# Side-chain chemistry at a minibinder interface with a YbaK-domain protein

A surface that mixes aromatic and aliphatic side chains with charges and exposed backbone poses a double problem: a binder must cover the nonpolar groups without leaving the polar ones stripped of water and unpaired. The site considered here, on a YbaK/aminoacyl-tRNA synthetase-associated domain-containing protein from Enterobacterales, is such a surface.

The target sequence is: MDEHAVLKLLNELDISFRYISHPEVKTVADHATFAADFPAQLLKNLLLKNSSGKHFYLYILDGNKKADLRGLALQLKESRLSFASSDELLETLGVEPGGVTPFAIPHNKVRDIRIVIDPSVSPSQPLGFHPLVNTASVCISKTNLLRLLEFYGFFPVDIQTGGMFWLLVRKAELLK

The starting design, a helical minibinder of 74 residues, is: SREAKIQVLREVLGDDFEDLKKDPNNLDVLLKAVDIAARSDLSFNEKRFRIKQLFKDETKNPEVYRFLEKQFFQ

Predicted starting complex, target first:
Amino acid sequence: MDEHAVLKLLNELDISFRYISHPEVKTVADHATFAADFPAQLLKNLLLKNSSGKHFYLYILDGNKKADLRGLALQLKESRLSFASSDELLETLGVEPGGVTPFAIPHNKVRDIRIVIDPSVSPSQPLGFHPLVNTASVCISKTNLLRLLEFYGFFPVDIQTGGMFWLLVRKAELLK
Amino acid sequence: SREAKIQVLREVLGDDFEDLKKDPNNLDVLLKAVDIAARSDLSFNEKRFRIKQLFKDETKNPEVYRFLEKQFFQ
Repeated sequence: MDEHAVLKLLNELDISFRYISHPEVKTVADHATFAADFPAQLLKNLLLKNSSGKHFYLYILDGNKKADLRGLALQLKESRLSFASSDELLETLGVEPGGVTPFAIPHNKVRDIRIVIDPSVSPSQPLGFHPLVNTASVCISKTNLLRLLEFYGFFPVDIQTGGMFWLLVRKAELLK
Repeated sequence: SREAKIQVLREVLGDDFEDLKKDPNNLDVLLKAVDIAARSDLSFNEKRFRIKQLFKDETKNPEVYRFLEKQFFQ
């Protein structure tokens, strides 16, 4: 999937978006030079893994919030969380460090990924995501982000419950 | 076997499974979900997508659909 395919998908899903061209961005700090005019919340997109490396999490949070991996692990009932390696980013999402985006999710054929949306993500402000290039951003609502994730078959993990789907898959796979 | 699949559902859903199975539509949907979940040729994400669509498309009782979505995916 490339930038053109991303925009085509958004149109096919009837998702309203604003496309913004900008200088190359590898970090949230790179946005600072033009952030005053940027019409969306700047976000971090982090690919995390549990201690065994069997479960991965795409964690979406406010760009200025420091990720609390220990607190998040507790809420997800994981013993520990760490960042995915560059090799794991490339294998799982087809991206380099700094290039993580929800639009990369369809690349994944190898990992169990869950989506975690931090409470710092605005319910009312447009949200900025890279459309598989780091010289542009696509601004969409949180509601439309959730529609996109649902189209891919994902529902953000409720930290308090953890979801029974993972347990179903684990138990069913033992039936071979 | 059907019995092995029922045991999976009992382990996952507990007492809720006993209530849900009283309606044959719910049991049929849940057994199909186990079949999808067991497929070794599907990724975790593909299983998620197909089971979500299965619940949406084939669960006749709207209250049961909302329950399944909440319990499995929220």

Every structure and every effect on binding reported here comes from computation rather than experiment.

Initially, binder helices 1, 3, 4 and 5 gather around a helical stretch of the target running from Met164 to Leu175. Each variant is made from, and compared with, the best design so far, termed the baseline. Mutations always refer to the binder.

## 1. Asn45His

Asn45, in helix 4, has no persistent contact with the target in the starting design. Asn45His is evaluated for its effect on binding, and the predicted effect is neutral. The pose shifts, but histidine also finds no lasting partner, and asparagine is retained.

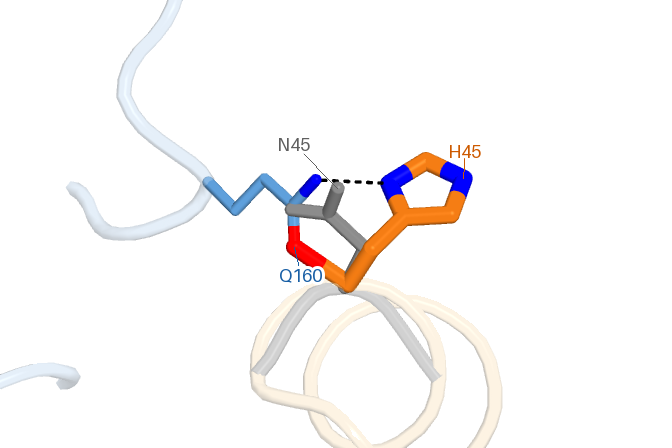
Asn45His with target Gln160, the old binder overlaid on the new pose; the old side chain is gray, the new one orange and the target blue. Throughout, dashed lines are the polar contacts of just the one model drawn; the text follows the consensus of the predictions, so the two can differ.

## 2. Phe44Tyr

Phe44, in helix 4, rests against target Phe165, Trp166 and Val169. Phe44Tyr likely favors complex formation, and the variant becomes the baseline.

Tyrosine keeps these partners, reaches target Arg114 and Val157, and hydrogen-bonds through its backbone to target Asp112. Binder Ser43 now meets that aspartate too, while binder Asn45 touches target Gly153 and bonds to the backbone of target Phe155. The wider footprint plausibly outweighs the loss of a backbone hydrogen bond between binder Phe72 and target Phe165.

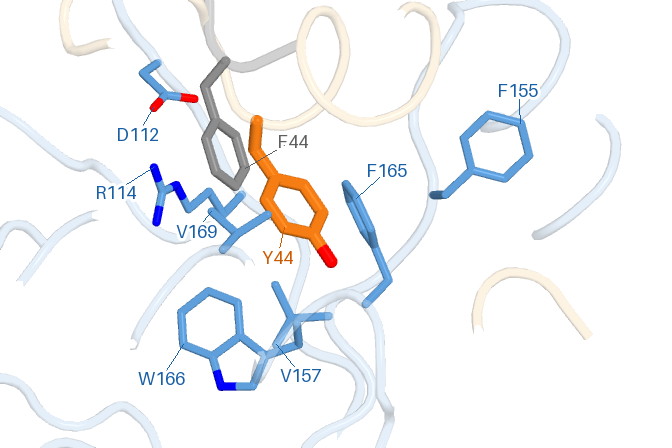
Phe44Tyr among target Asp112, Arg114, Phe155, Val157, Phe165, Trp166 and Val169.

## 3. Asn45Ala

Asn45 now lies against target Gly153 and Phe154 and bonds to the Phe155 backbone. For Asn45Ala, the computed binding verdict is neutral, and the baseline stands.

Alanine loses these contacts, and binder Ser43 and Tyr44 release target Asp112. Binder Glu11 stops leaning on target Lys171, but the backbones of binder Arg10 and Glu11 gain hydrogen bonds to target Ser124 and Ser122, respectively, which may compensate.

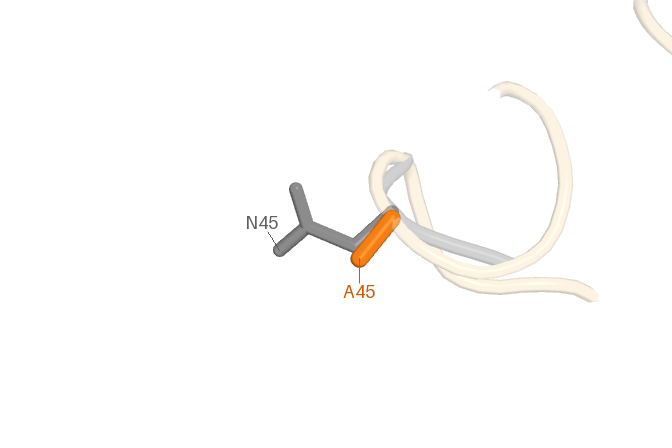
Asn45Ala, with the old binder overlaid on the new pose and no target residue near enough to draw.

## 4. Gln71Lys

Gln71, in helix 5, lies against target Met164. Introducing Gln71Lys increases the binder's predicted affinity, and the mutation is carried forward. Lysine touches the same methionine, while binder Leu13 loses contact with it. The contacts do not explain the gain, although the added positive charge may contribute.

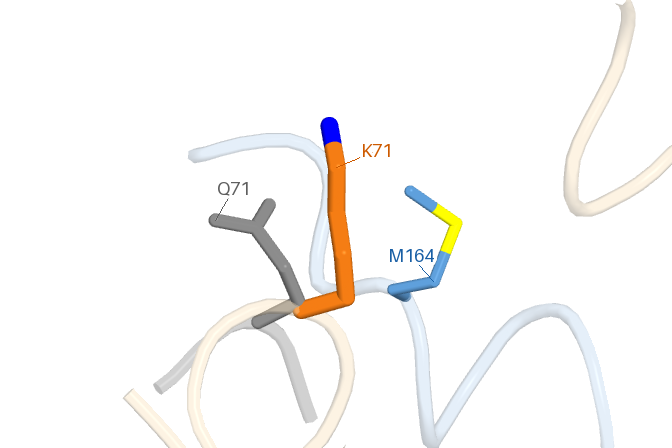
Gln71Lys beside target Met164.

## 5. Lys71Met

Lys71Met gives target Met164 an uncharged, nonpolar neighbor in place of that lysine. Judged against the baseline, the variant's modelled hold on the target is looser, so lysine stays. Methionine preserves the contact. Since lysine outperforms both glutamine and methionine, its charge may matter more here than hydrophobicity.

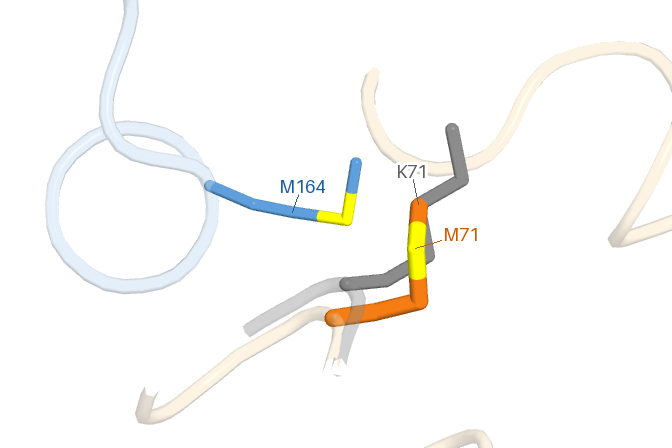
Lys71Met beside target Met164.

## 6. Ala4Gly

Ala4, in helix 1, only grazes target Leu175. When Ala4Gly is evaluated for its effect on binding, the prediction is neutral, and the mutation is not kept. Glycine remains equally marginal, suggesting that the methyl group contributes little.

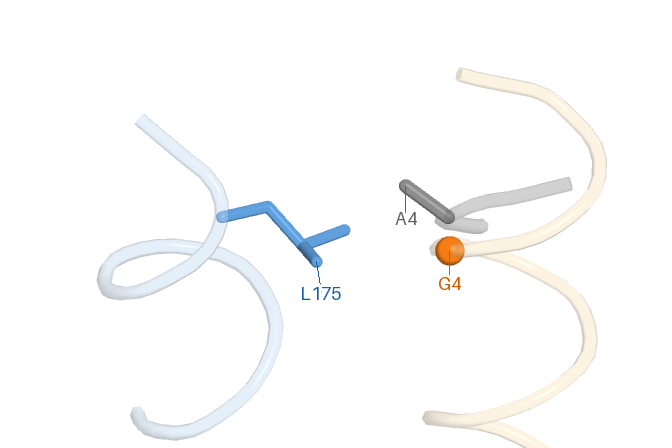
Ala4Gly near target Leu175.

## 7. Val8Asp

Val8, also in helix 1, contacts target Lys171 and Leu175. Val8Asp likely leaves complex formation unaffected, and valine is retained. Aspartate keeps both neighbors, although binder Val12 loses target Leu168. Attraction to the lysine might offset the cost of placing a carboxylate beside leucine, but no new salt bridge appears.

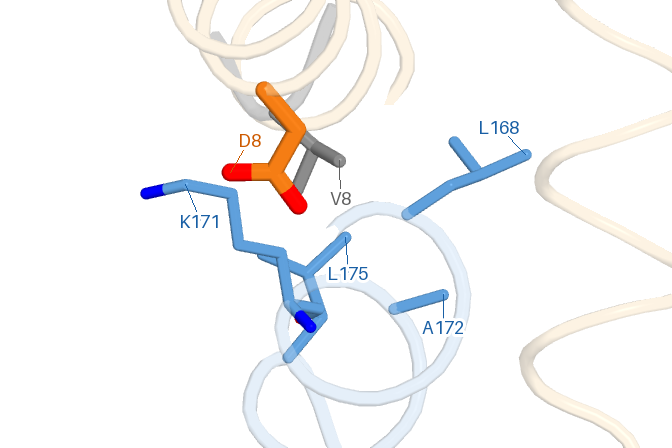
Val8Asp with target Leu168, Lys171, Ala172 and Leu175.

## 8. Arg48Tyr

Arg48, in helix 4, lies against target Phe155 and Phe165. For Arg48Tyr, the predicted binding verdict is favorable, giving a new baseline.

Tyrosine engages the same phenylalanines, and binder Asn45 gains a hydrogen bond to the backbone of target Ile113. A rigid, uncharged ring probably suits these aromatic surroundings better than a flexible side chain that is costly to desolvate.

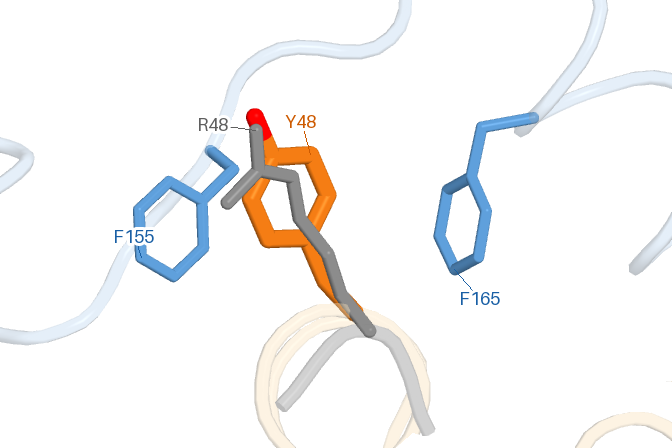
Arg48Tyr with target Phe155 and Phe165.

## 9. Tyr48Ala

Tyr48Ala reduces the side chain adjoining target Phe155 and Phe165 to a methyl group. Introducing it sharply decreases the predicted affinity, and tyrosine is kept.

Alanine still touches both phenylalanines, and binder Ala37 and Lys47 pick up target Leu168 and Val169, respectively. A methyl group covers much less surface than a ring, however, so the extent of burial is probably what matters.

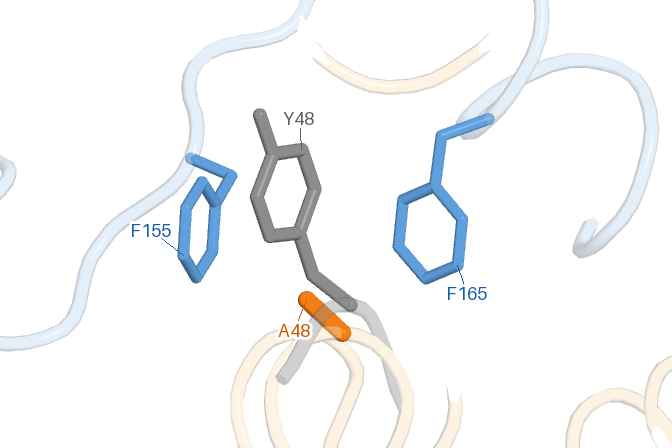
Tyr48Ala with target Phe155 and Phe165.

## 10. Phe49Arg

Phe49, in helix 4, makes no sustained contact with the target. Judged against the baseline, the Phe49Arg variant's predicted hold is firmer, and it is adopted. Arginine has no steady partner either, so direct contacts offer no explanation. Better solvation or longer-range electrostatics may be involved.

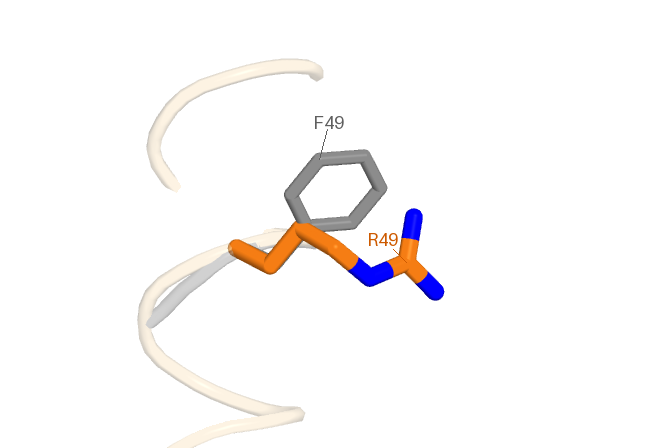
Phe49Arg, with no target residue near enough to draw.

## 11. Ala38Ser

Ala38, in helix 3, sits against target Ala172. Ala38Ser is assessed for its effect on binding, and the computed result is neutral, leaving the baseline unchanged. Serine keeps the contact and is presumably small enough to fit, but its hydroxyl gains no bond to the target.

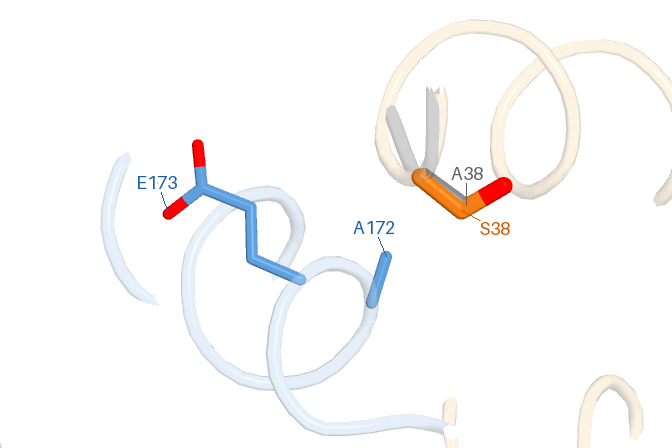
Ala38Ser with target Ala172 and Glu173.

## 12. Val34Leu

Val34, in helix 3, brushes target Leu168, Ala172 and Leu175. Val34Leu likely leaves complex formation unaffected and is not carried forward. Leucine settles against target Leu168 alone, perhaps an even trade of glancing contacts for a closer one.

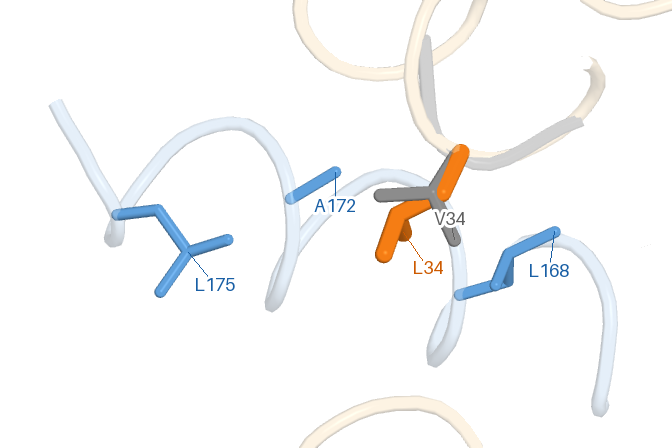
Val34Leu with target Leu168, Ala172 and Leu175.

## 13. Asn45Ala

In the present baseline, Asn45 bonds to the backbones of target Ile113 and Phe155 and touches target Gly153 and Phe154. For Asn45Ala in this setting, the computed binding verdict is strongly unfavorable, and asparagine stays.

Alanine has no lasting target contact. Binder Ser43 and Tyr44 again release target Asp112, and Tyr44 also loses target Arg114, although binder Ala37, Lys47 and Phe72 gain interactions with the target helix. The same mutation is neutral in variant 3, but there the Ile113 bond is not yet present to be lost, and new bonds from helix 1 may compensate. The value of a residue thus appears to depend on the design around it.

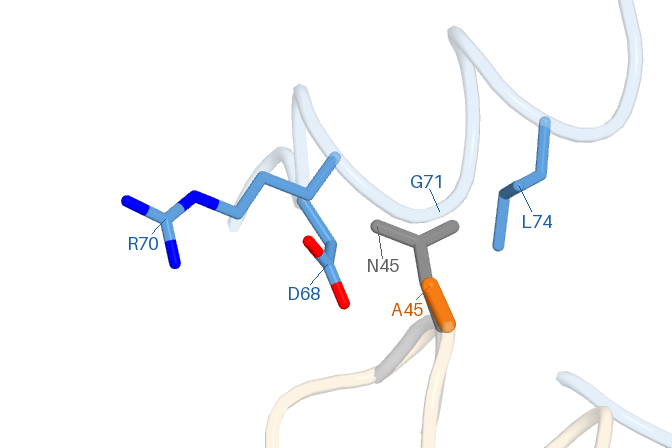
Asn45Ala with target Asp68, Arg70, Gly71 and Leu74, the old binder overlaid on the new pose.

## 14. Lys47Leu

Lys47, in helix 4, forms a salt bridge with target Glu173 while lying near the similarly charged target Arg114. Introducing Lys47Leu decreases the expected affinity, so lysine is retained.

Leucine rests on target Val169, binder Ala37 shifts from that valine to target Leu168, and binder Ala38 loses target Ala172. The salt bridge seems to be worth more than the new nonpolar contact and the relief of repulsion, though the changes along helix 3 may also count.

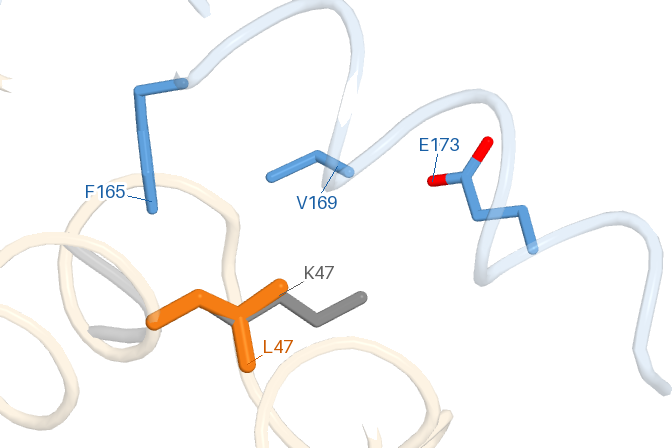
Lys47Leu with target Phe165, Val169 and Glu173.

## 15. Leu9Trp

Leu9, in helix 1, only just reaches target Leu168. Judged against the baseline, the Leu9Trp variant's modelled hold is neither firmer nor looser, and leucine stays. Tryptophan makes fuller contact with target Leu168 while binder Phe72 loses it, so one ring may simply substitute for another.

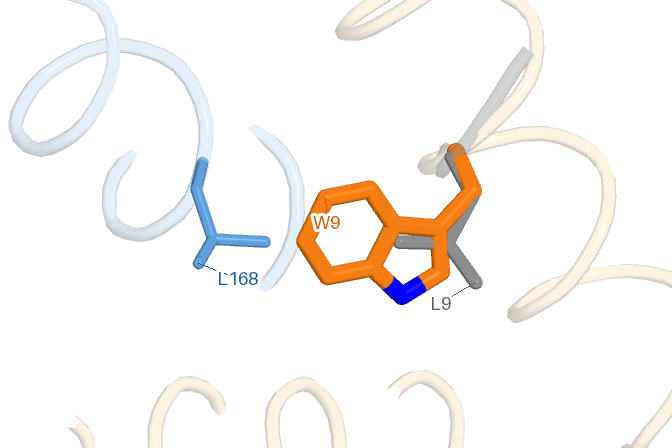
Leu9Trp beside target Leu168.

## 16. Ser40Pro

Ser40, in a binder loop, lightly touches target Lys176. Ser40Pro is evaluated for its effect on binding, and the prediction is neutral, so the baseline stands. Proline has no persistent target contact, suggesting that the original one is dispensable.

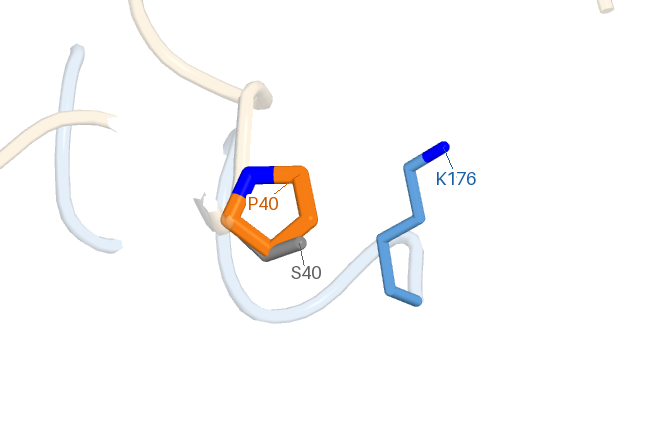
Ser40Pro near target Lys176.

## The resulting design

The best design is variant 10, which combines Phe44Tyr, Arg48Tyr, Phe49Arg and Gln71Lys. It is predicted to bind far better than the starting design, and its interface is modelled with confidence.

Its sequence is: SREAKIQVLREVLGDDFEDLKKDPNNLDVLLKAVDIAARSDLSYNEKYRRIKQLFKDETKNPEVYRFLEKKFFQ

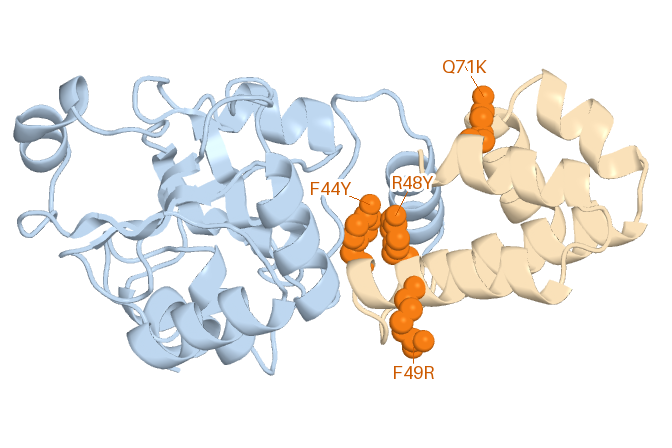
The final complex, with the target pale blue, the binder pale orange and side chains that differ from the start as orange spheres.

## What the target asks of a binder

The predictions favor a binder whose helix 4 pairs aromatic packing with specific polar bonds. Tyrosine is preferred at position 44, spanning the target helix and the residues around target Arg114, and at position 48, covering target Phe155 and Phe165. Asparagine at 45 supplies hydrogen bonds to the target backbone, and lysine at 47 pairs with target Glu173. Positive side chains are also favored at binder positions 49 and 71, for reasons the contacts leave open.

Binder Val12, Ile51, Phe72 and Phe73 provide further nonpolar contact with the target helix, and binder Glu11 pairs with target Lys171, although these positions are untested. The substitutions tried at binder positions 4, 8, 9, 34, 38 and 40 make little predicted difference. The predictions argue against nonpolar replacements for the lysines at 47 and 71 and, most strongly, against truncating Tyr48 or a fully engaged Asn45 to alanine.